User: The target is the bacterial enzyme cyclic pyranopterin monophosphate synthase: MTTNTASNEAQTSEKAPELSHLNQQGEANMVDVTEKAMTSRTATAQGYIKMNRATFELITTGKHKKGDVFAVARIAGIQAAKKCSDLIPLCHPLMLSKVQVDFTLDSENSQVQVNSLCRLTGQTGVEMEALTAVSIACLTLFDMCKAADPAMMIHGIEVLTKEGGKSGHWQSPST

The starting minibinder, 78 residues long, is: PDYLAELPPEQRELLRRVSLFEGRDFSEQDREDIAIVLKNPKHAAWLARQLEAWIEALGVTPEQFAAGLQAGLDEDAQ

Structure prediction before any mutation:
């Protein structure tokens, strides 16, 4: 019980990724990238924000209003991808060569599909950056629209594809 | 200090593009979106804080920052 000094240290260190990021061997908590080849690495991610019909129509039909919320969300997602290592403790700081955030309007279900793509030439994958971009774009849409629909739901955030590195191409079963 | 809030609009636009310098493959849509963001003072202030944090994280001198900004503009002119 009193040997919980380690847990106190974890409490004071920004949610140290103590056991939430164990590798399969249990000891190496970060991949040693010093031996990996420098390759082109790409990842894509997807997510959704569902809203009531009135709010959906409000943000999708007016050119000025449409441009404001989507422009802000796109730029916020792009910036978030660049700052992913500030948010996710074991992510390395990465110099992304490309970040895209795009929106697809699903008027049948009154929702916005958000897609991201991140790319770099380096030694580690960029799926966390792609997920972060989608997540923050969705949160930004939520924040801007919450007065009109406080019950919006963000859902379905997932990695869709990964390219490059040792594994080559990977694609989510849900695609 | 809030340098972006005190800059002429053209200089703010240029510095906005440098904040995306490491993601060099940005589109015309991205440029339009940044311009939209800067029209709202609250969003512009937020973007200015991102730029200041990014410049600090890059660890560059003012001269290096200006050189990177110019290089990005030359590439966009392609």
């Amino acid at each position: 019980m009193t040997t919980n000094t380690a847990s106190n240290e974890a409490q004071t260190s920004e949610k140290a990724p103590e056991l939430s990021h164990l590798n399969q061997q249990g000891e190496a908590n970060m991949v040693d990238v010093t031996e990996k080849a420098m390759t082109s690495r790409t990842a894509t991610a997807q997510g959704y924000i569902k809203m009531n019909r009135a709010t959906f129509e409000l943000i999708t039909t007016g050119k000025h209003k449409k441009g404001d919320v989507f422009a802000v969300a796109r730029i916020a997602g792009i910036q978030a991808a660049k700052k992913c290592s500030d948010l996710i403790p074991l992510c390395h700081p990465l110099m992304l060569s490309k970040v895209q955030v795009d929106f697809t309007l699903d008027s049948e279900n009154s929702q916005v599909q958000v897609n991201s793509l991140c790319r770099l030439t380096g030694q580690t994958g960029v799926e966390m950056e792609a997920l972060t971009a989608v997540s923050i774009a969705c949160l930004t849409l939520f924040d801007m629209c919450k007065a009109a629909d406080p019950a919006m739901m963000i859902h379905g955030i997932e990695v869709l594809t990964k390219e490059g590195g040792k594994s080559g191409h990977w694609q989510s079963p849900s695609t | 200090p809030d340098y972006l809030a005190e800059l002429p609009p053209e200089q703010r636009e240029l510095l906005r593009r440098v904040s995306l310098f490491e993601g060099r493959d940005f589109s015309e849509q991205d440029r339009e979106d940044i311009a939209i963001v800067l029209k709202n003072p609250k969003h512009a202030a937020w973007l200015a804080r991102q730029l200041e944090a990014w410049i600090e994280a890059l660890g560059v001198t003012p001269e290096q920052f200006a050189a990177g900004l110019q290089a990005g503009l030359d590439e966009d002119a392609q």

What is the site like?

Model: It is mostly helical. The target offers nonpolar A71, V72, I75, A76, I78 and M144, polar Q79, and positively charged R74, K82 and K83. Loop residues K66 and D68 and strand residues V99 and D102 complete it. Outcomes here come from computed interface scores on predicted structures, not from measured affinities.

Each step is compared with the reference, the best design so far. At first that is the starting binder, which the predictions cannot place reliably on the target.

User: What does L to K at position 14, in the binder's first helix, do?

Model: With no reliable pose, L14 has no known partner. Predicted affinity is lower. The variant cannot be placed either, so contacts offer no explanation, though trading leucine for a charge may cost packing within the binder.

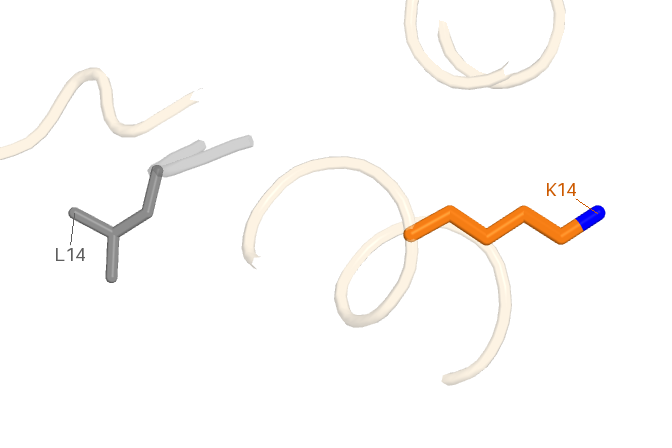
L to K at position 14, with no target residue in range; close-ups show old side chains in gray, new ones in orange and target residues in blue. These views use one predicted model apiece and draw its polar contacts as dashes; the discussion ignores those that don't recur across predictions.

User: What about Q to E at position 29 with D to A at position 33?

Model: Both lie in helix 2, with no contacts that can be assigned yet. The pair is computed to be unfavorable, and the pose stays uncertain. One swap adds a negative charge and the other removes one, and their effects cannot be separated.

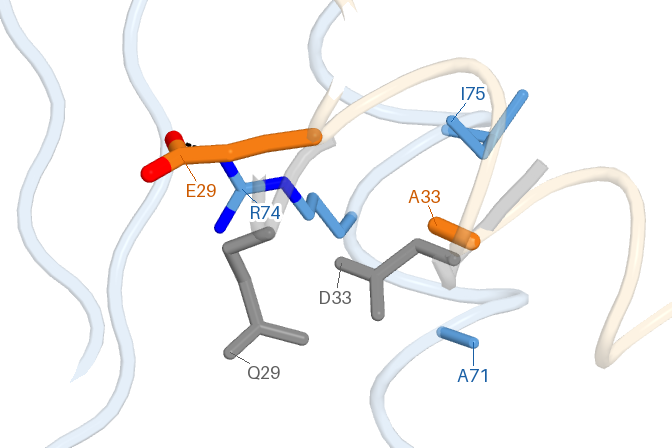
Q to E at position 29 and D to A at position 33, with target A71, R74 and I75.

User: Suppose Q to E at position 29 comes with H to W at position 43.

Model: H43 is in helix 3 and, like Q29, has no established partner. This variant is predicted to bind worse, again without a dependable pose. Glutamate at 29 is common to both paired steps, which makes it a suspect, but the bulky tryptophan could also contribute.

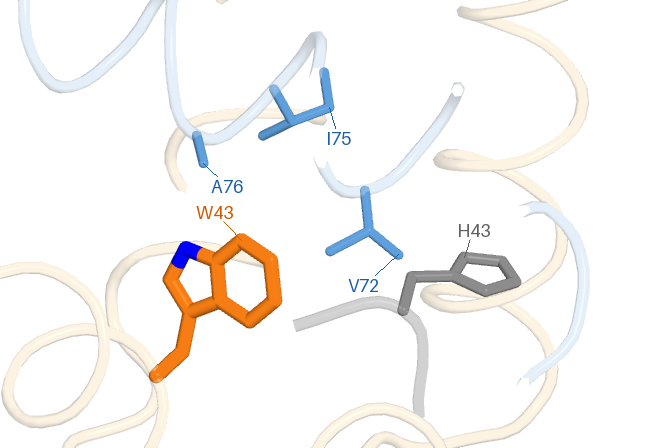
H to W at position 43, with target V72, I75 and A76.

User: And R to Q at position 17 with D to A at position 33?

Model: R17 in helix 1 and D33 in helix 2 have no assignable contacts. Predicted affinity increases, and this design becomes the reference. A credible pose now appears, with A33 resting against the target's A71 and I75, while Q17 makes no lasting contact.

A methyl group plausibly suits that nonpolar patch better than aspartate, whose charge is costly to bury. Still, A33 gives no gain alongside E29, and neither of the present swaps is tested alone, so the credit stays with the pair.

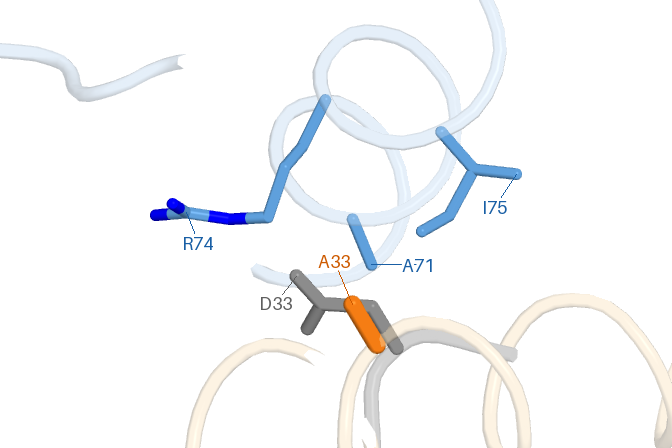
D to A at position 33, with target A71, R74 and I75.

User: From that reference, what happens with A to L at position 45?

Model: A45, in helix 3, has no regular contact with the target. Predicted affinity is much lower, and the pose is no longer reliable. No lost contact explains this; perhaps the larger side chain disturbs the binder's own packing.

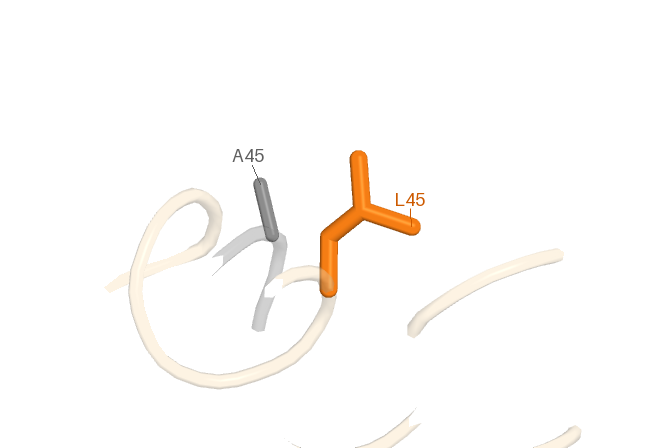
A to L at position 45, with no target residue near enough to draw.

User: How do G to A at position 68 and D to L at position 76 fare?

Model: Both are in the binder's fourth helix. G68 makes no consistent target contact, while D76 hydrogen-bonds to the target's T121. The swaps are expected to reduce affinity sharply, and the placement becomes uncertain. Leucine's side chain cannot make that bond, which may matter, but the added methyl at 68 could also crowd the fold.

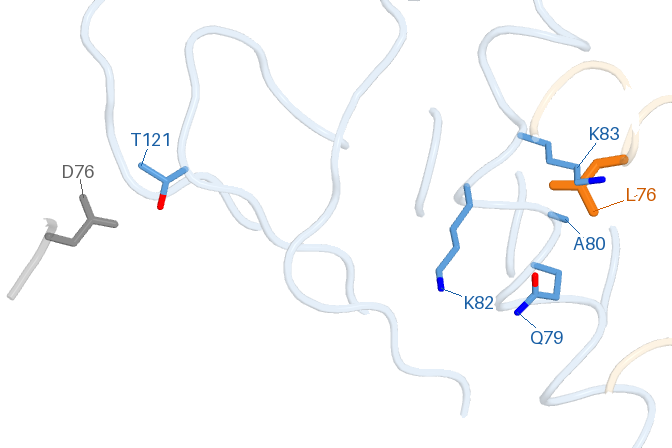
D to L at position 76, with target Q79, A80, K82, K83 and T121.

User: What of E to K at position 32 with P to E at position 41?

Model: Neither E32 in helix 2 nor P41 in helix 3 holds on to the target. The combination is computed to be strongly unfavorable and has no trustworthy pose. Contacts do not account for it. Proline may help define the start of helix 3, but the charge reversal at 32 cannot be ruled out by this step.

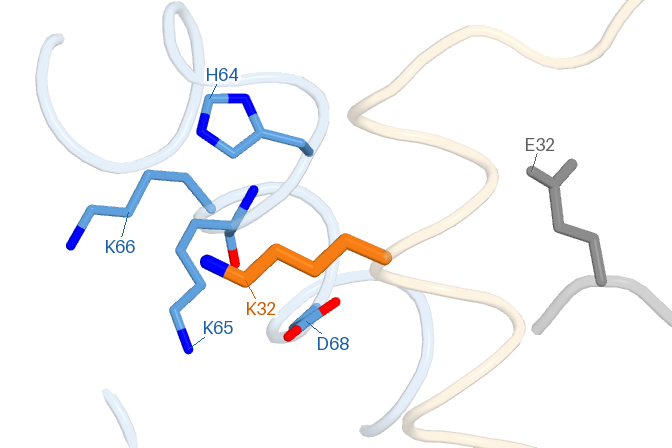
E to K at position 32, with target H64, K65, K66 and D68.

User: What does L to K at position 14 do in the current reference?

Model: Here L14 can be seen to lack any persistent target contact. Predicted affinity decreases, and the binder loses its clear placement. The same swap has now lost ground in two backgrounds, suggesting that leucine supports the binder's structure.

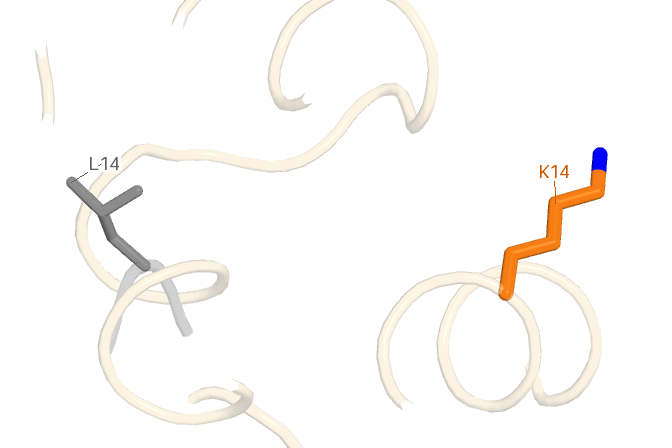
L to K at position 14, with no target residue close by.

User: How about V to L at position 18 and E to Q at position 22?

Model: In helix 1, V18 grazes the target's Q79 and E22 forms a salt bridge with its K82. The variant is predicted to bind worse. L18 loses the light contact, and Q22 reaches K82 through a hydrogen bond instead. The weaker charge attraction or the altered fit at 18 could be responsible, so this does not establish that the salt bridge is needed.

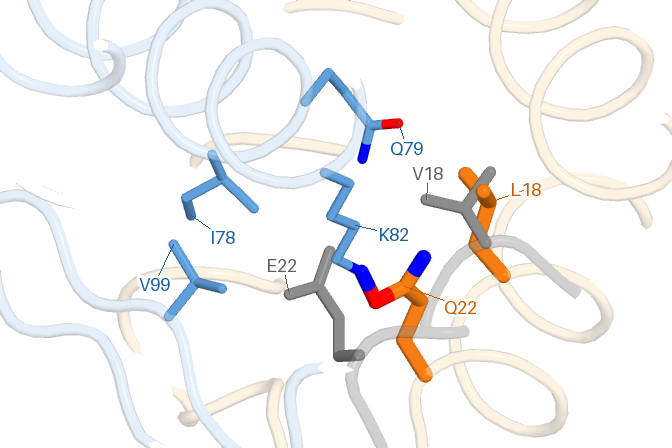
V to L at position 18 and E to Q at position 22, with target I78, Q79, K82 and V99.

User: And E to I at position 22 with L to Y at position 51?

Model: E22 has that salt bridge to K82, while L51 in helix 3 has no stable target partner. Predicted affinity is higher, so both swaps enter the reference. The pose shifts: I22 makes no lasting contact, Y51 hydrogen-bonds to the target's Q79, and the binder's Q50 now lies against Q79 too.

Tyrosine offers reach and a hydroxyl suited to glutamine's amide. The new contacts may outweigh the lost salt bridge, although neither swap is isolated.

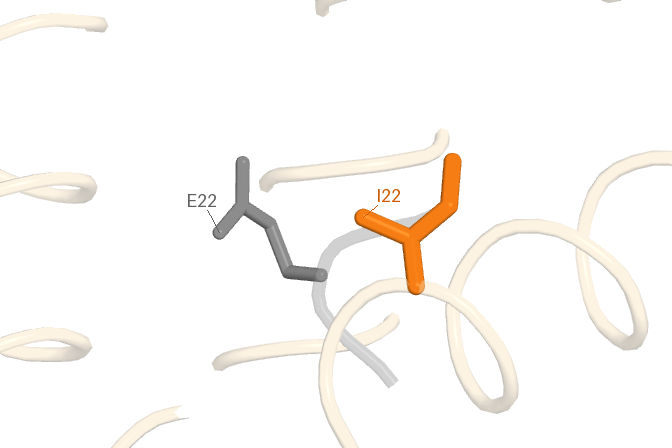
E to I at position 22, with no target residue within drawing range.

User: What comes of A to P at position 53?

Model: A53 is in helix 3, without a regular target contact. Predicted affinity is essentially unchanged, and the reference keeps alanine. P53 does not engage the target either. Proline usually strains a helix, so the apparent tolerance here should not be generalized.

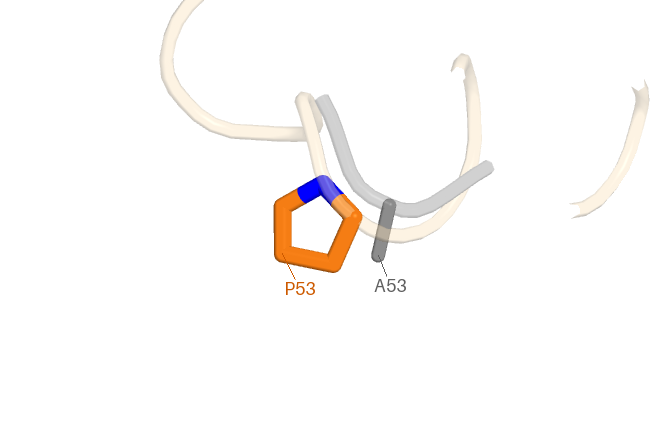
A to P at position 53, with no target residue near enough to show.

User: Take L to E at position 14 with Y to R at position 51.

Model: L14 still has no target partner, and Y51 has its hydrogen bond to Q79. Predicted affinity falls steeply, and no reliable pose remains. A charge at 14 may again unsettle the binder, while arginine replaces the aromatic ring with a positive charge near a lysine-bearing target helix. Either could account for the drop.

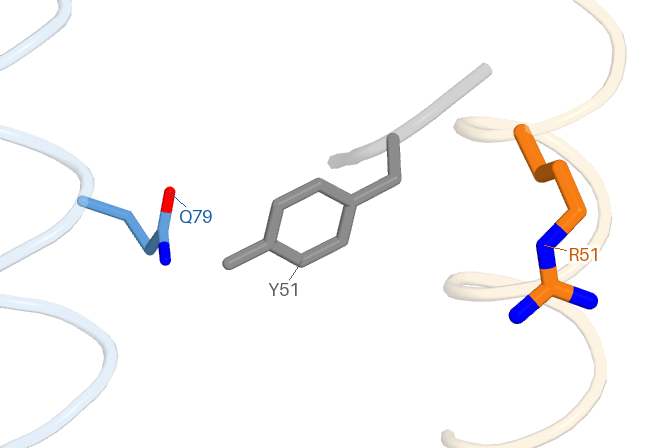
Y to R at position 51, with target Q79.

User: What about Q to H at position 29 and H to L at position 43?

Model: Q29 lies along the target's R74 and hydrogen-bonds to it, while H43 sits against the target's V72. The variant is predicted to bind far worse and cannot be placed with confidence. Histidine may not reproduce glutamine's reach and bonding geometry. Leucine would seem to suit valine, but neither it nor tryptophan has appeared in a gain at 43, so shape or polarity may matter there. Both readings come from paired swaps.

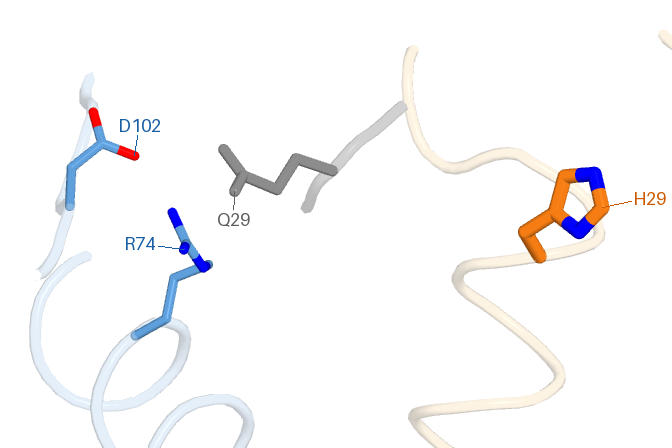
Q to H at position 29, with target R74 and D102.

User: And Q to E at position 29 with E to K at position 32?

Model: Q29 has those contacts with R74, and E32 has no consistent partner. The pair is expected to reduce affinity greatly, leaving the pose unresolved. Glutamate might be expected to attract R74, yet every variant replacing Q29 has fared worse in the predictions. The target's acidic D102 is nearby and could favor a neutral amide, although K32 confounds this comparison.

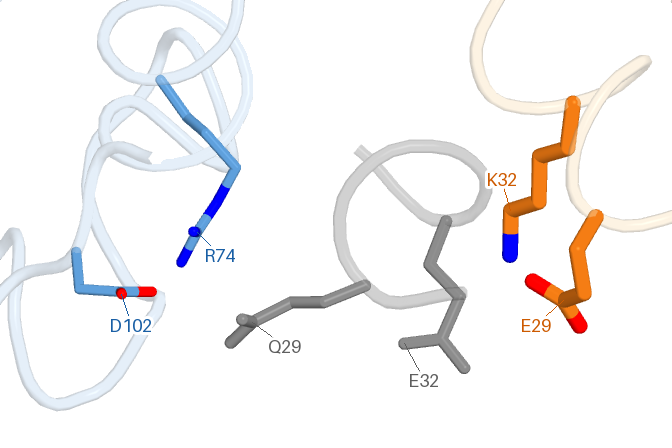
Q to E at position 29 and E to K at position 32, with target R74 and D102.

User: What does G to L at position 23 do?

Model: G23, in helix 1, has no sustained contact with the target. The swap is computed to be favorable, and L23 joins the reference. It gains no target contact, so the benefit is probably indirect: leucine favors a helix more than flexible glycine does and may steady this part of the binder.

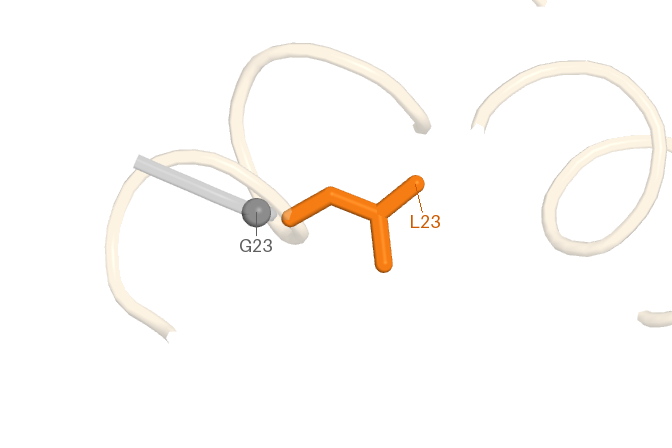
G to L at position 23, with no target residue in range.

User: How do L to P at position 47 and Q to M at position 50 turn out?

Model: In helix 3, L47 brushes the target's I75 and Q79. Q50 rests against Q79 and K83 and hydrogen-bonds to K83. Predicted affinity is far lower, with no dependable pose. Proline could distort the helix where it faces the target, and methionine lacks the amide that bonds to K83. Their shares of the loss are unknown.

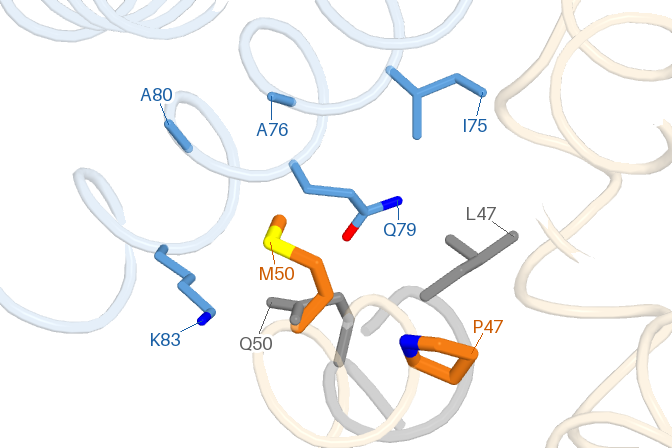
L to P at position 47 and Q to M at position 50, with target I75, A76, Q79, A80 and K83.

User: What about F to H at position 26 with E to K at position 32?

Model: F26, in a loop, lightly touches the target's I78, Q79 and K82, while E32 remains without a partner. The swaps are expected to enhance affinity, and both are kept. H26 skims I78 and K82, and K32 makes no lasting contact.

A more polar ring may suit this partly charged edge, but the contacts do not clearly explain the gain. K32 also appears in two large losses, so those may reflect its companion swaps or the different backgrounds.

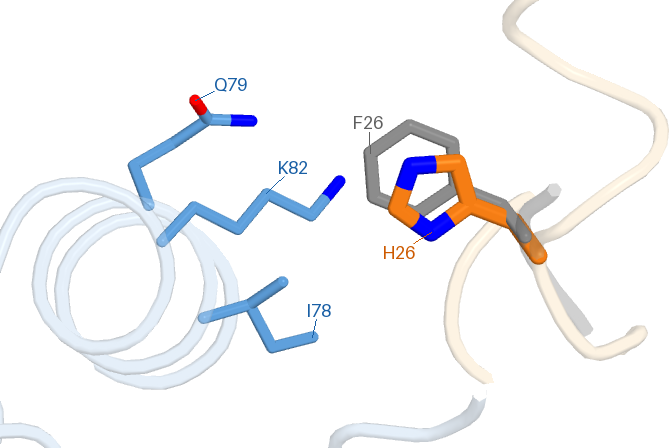
F to H at position 26, with target I78, Q79 and K82.

User: Which design is best overall?

Model: The one from that step, which is predicted to bind far better than the start and has a confidently modelled interface. It carries Q17, I22, L23, H26, K32, A33 and Y51.

Its sequence is: PDYLAELPPEQRELLRQVSLFILRDHSEQDRKAIAIVLKNPKHAAWLARQYEAWIEALGVTPEQFAAGLQAGLDEDAQ

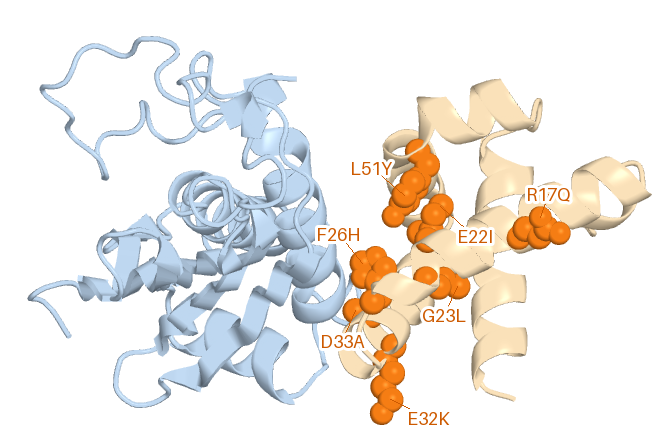
The final complex, with the target pale blue, the binder pale orange and side chains that differ from the start as orange spheres.

User: So what does this target want from a binder?

Model: The predictions favor a nonpolar core built from binder helices 2 and 3. A small A33 fits against the target's A71 and I75. Branched I34 covers I75, I36 meets D68 and A71, and V37 meets V72 and I75, while aromatic W46 spans I75, A76 and Q79. Of these, only position 33 is varied, so the others rest on modelled contacts alone.

Around that core, they favor uncharged hydrogen-bonding side chains: binder Q29 for the target's R74, Q50 for K83 and Y51 for Q79, with the ring of H43 against V72. Away from the interface, they favor leucine at 14 and 23 and alanine at 45, probably for the binder's own structure.

They disfavor a charge at 14 and leucine at 45. On the weaker evidence of paired swaps, they also argue against replacing Q29, H43, Q50, Y51 or the binder's D76, losing proline at 41, or introducing it at 47.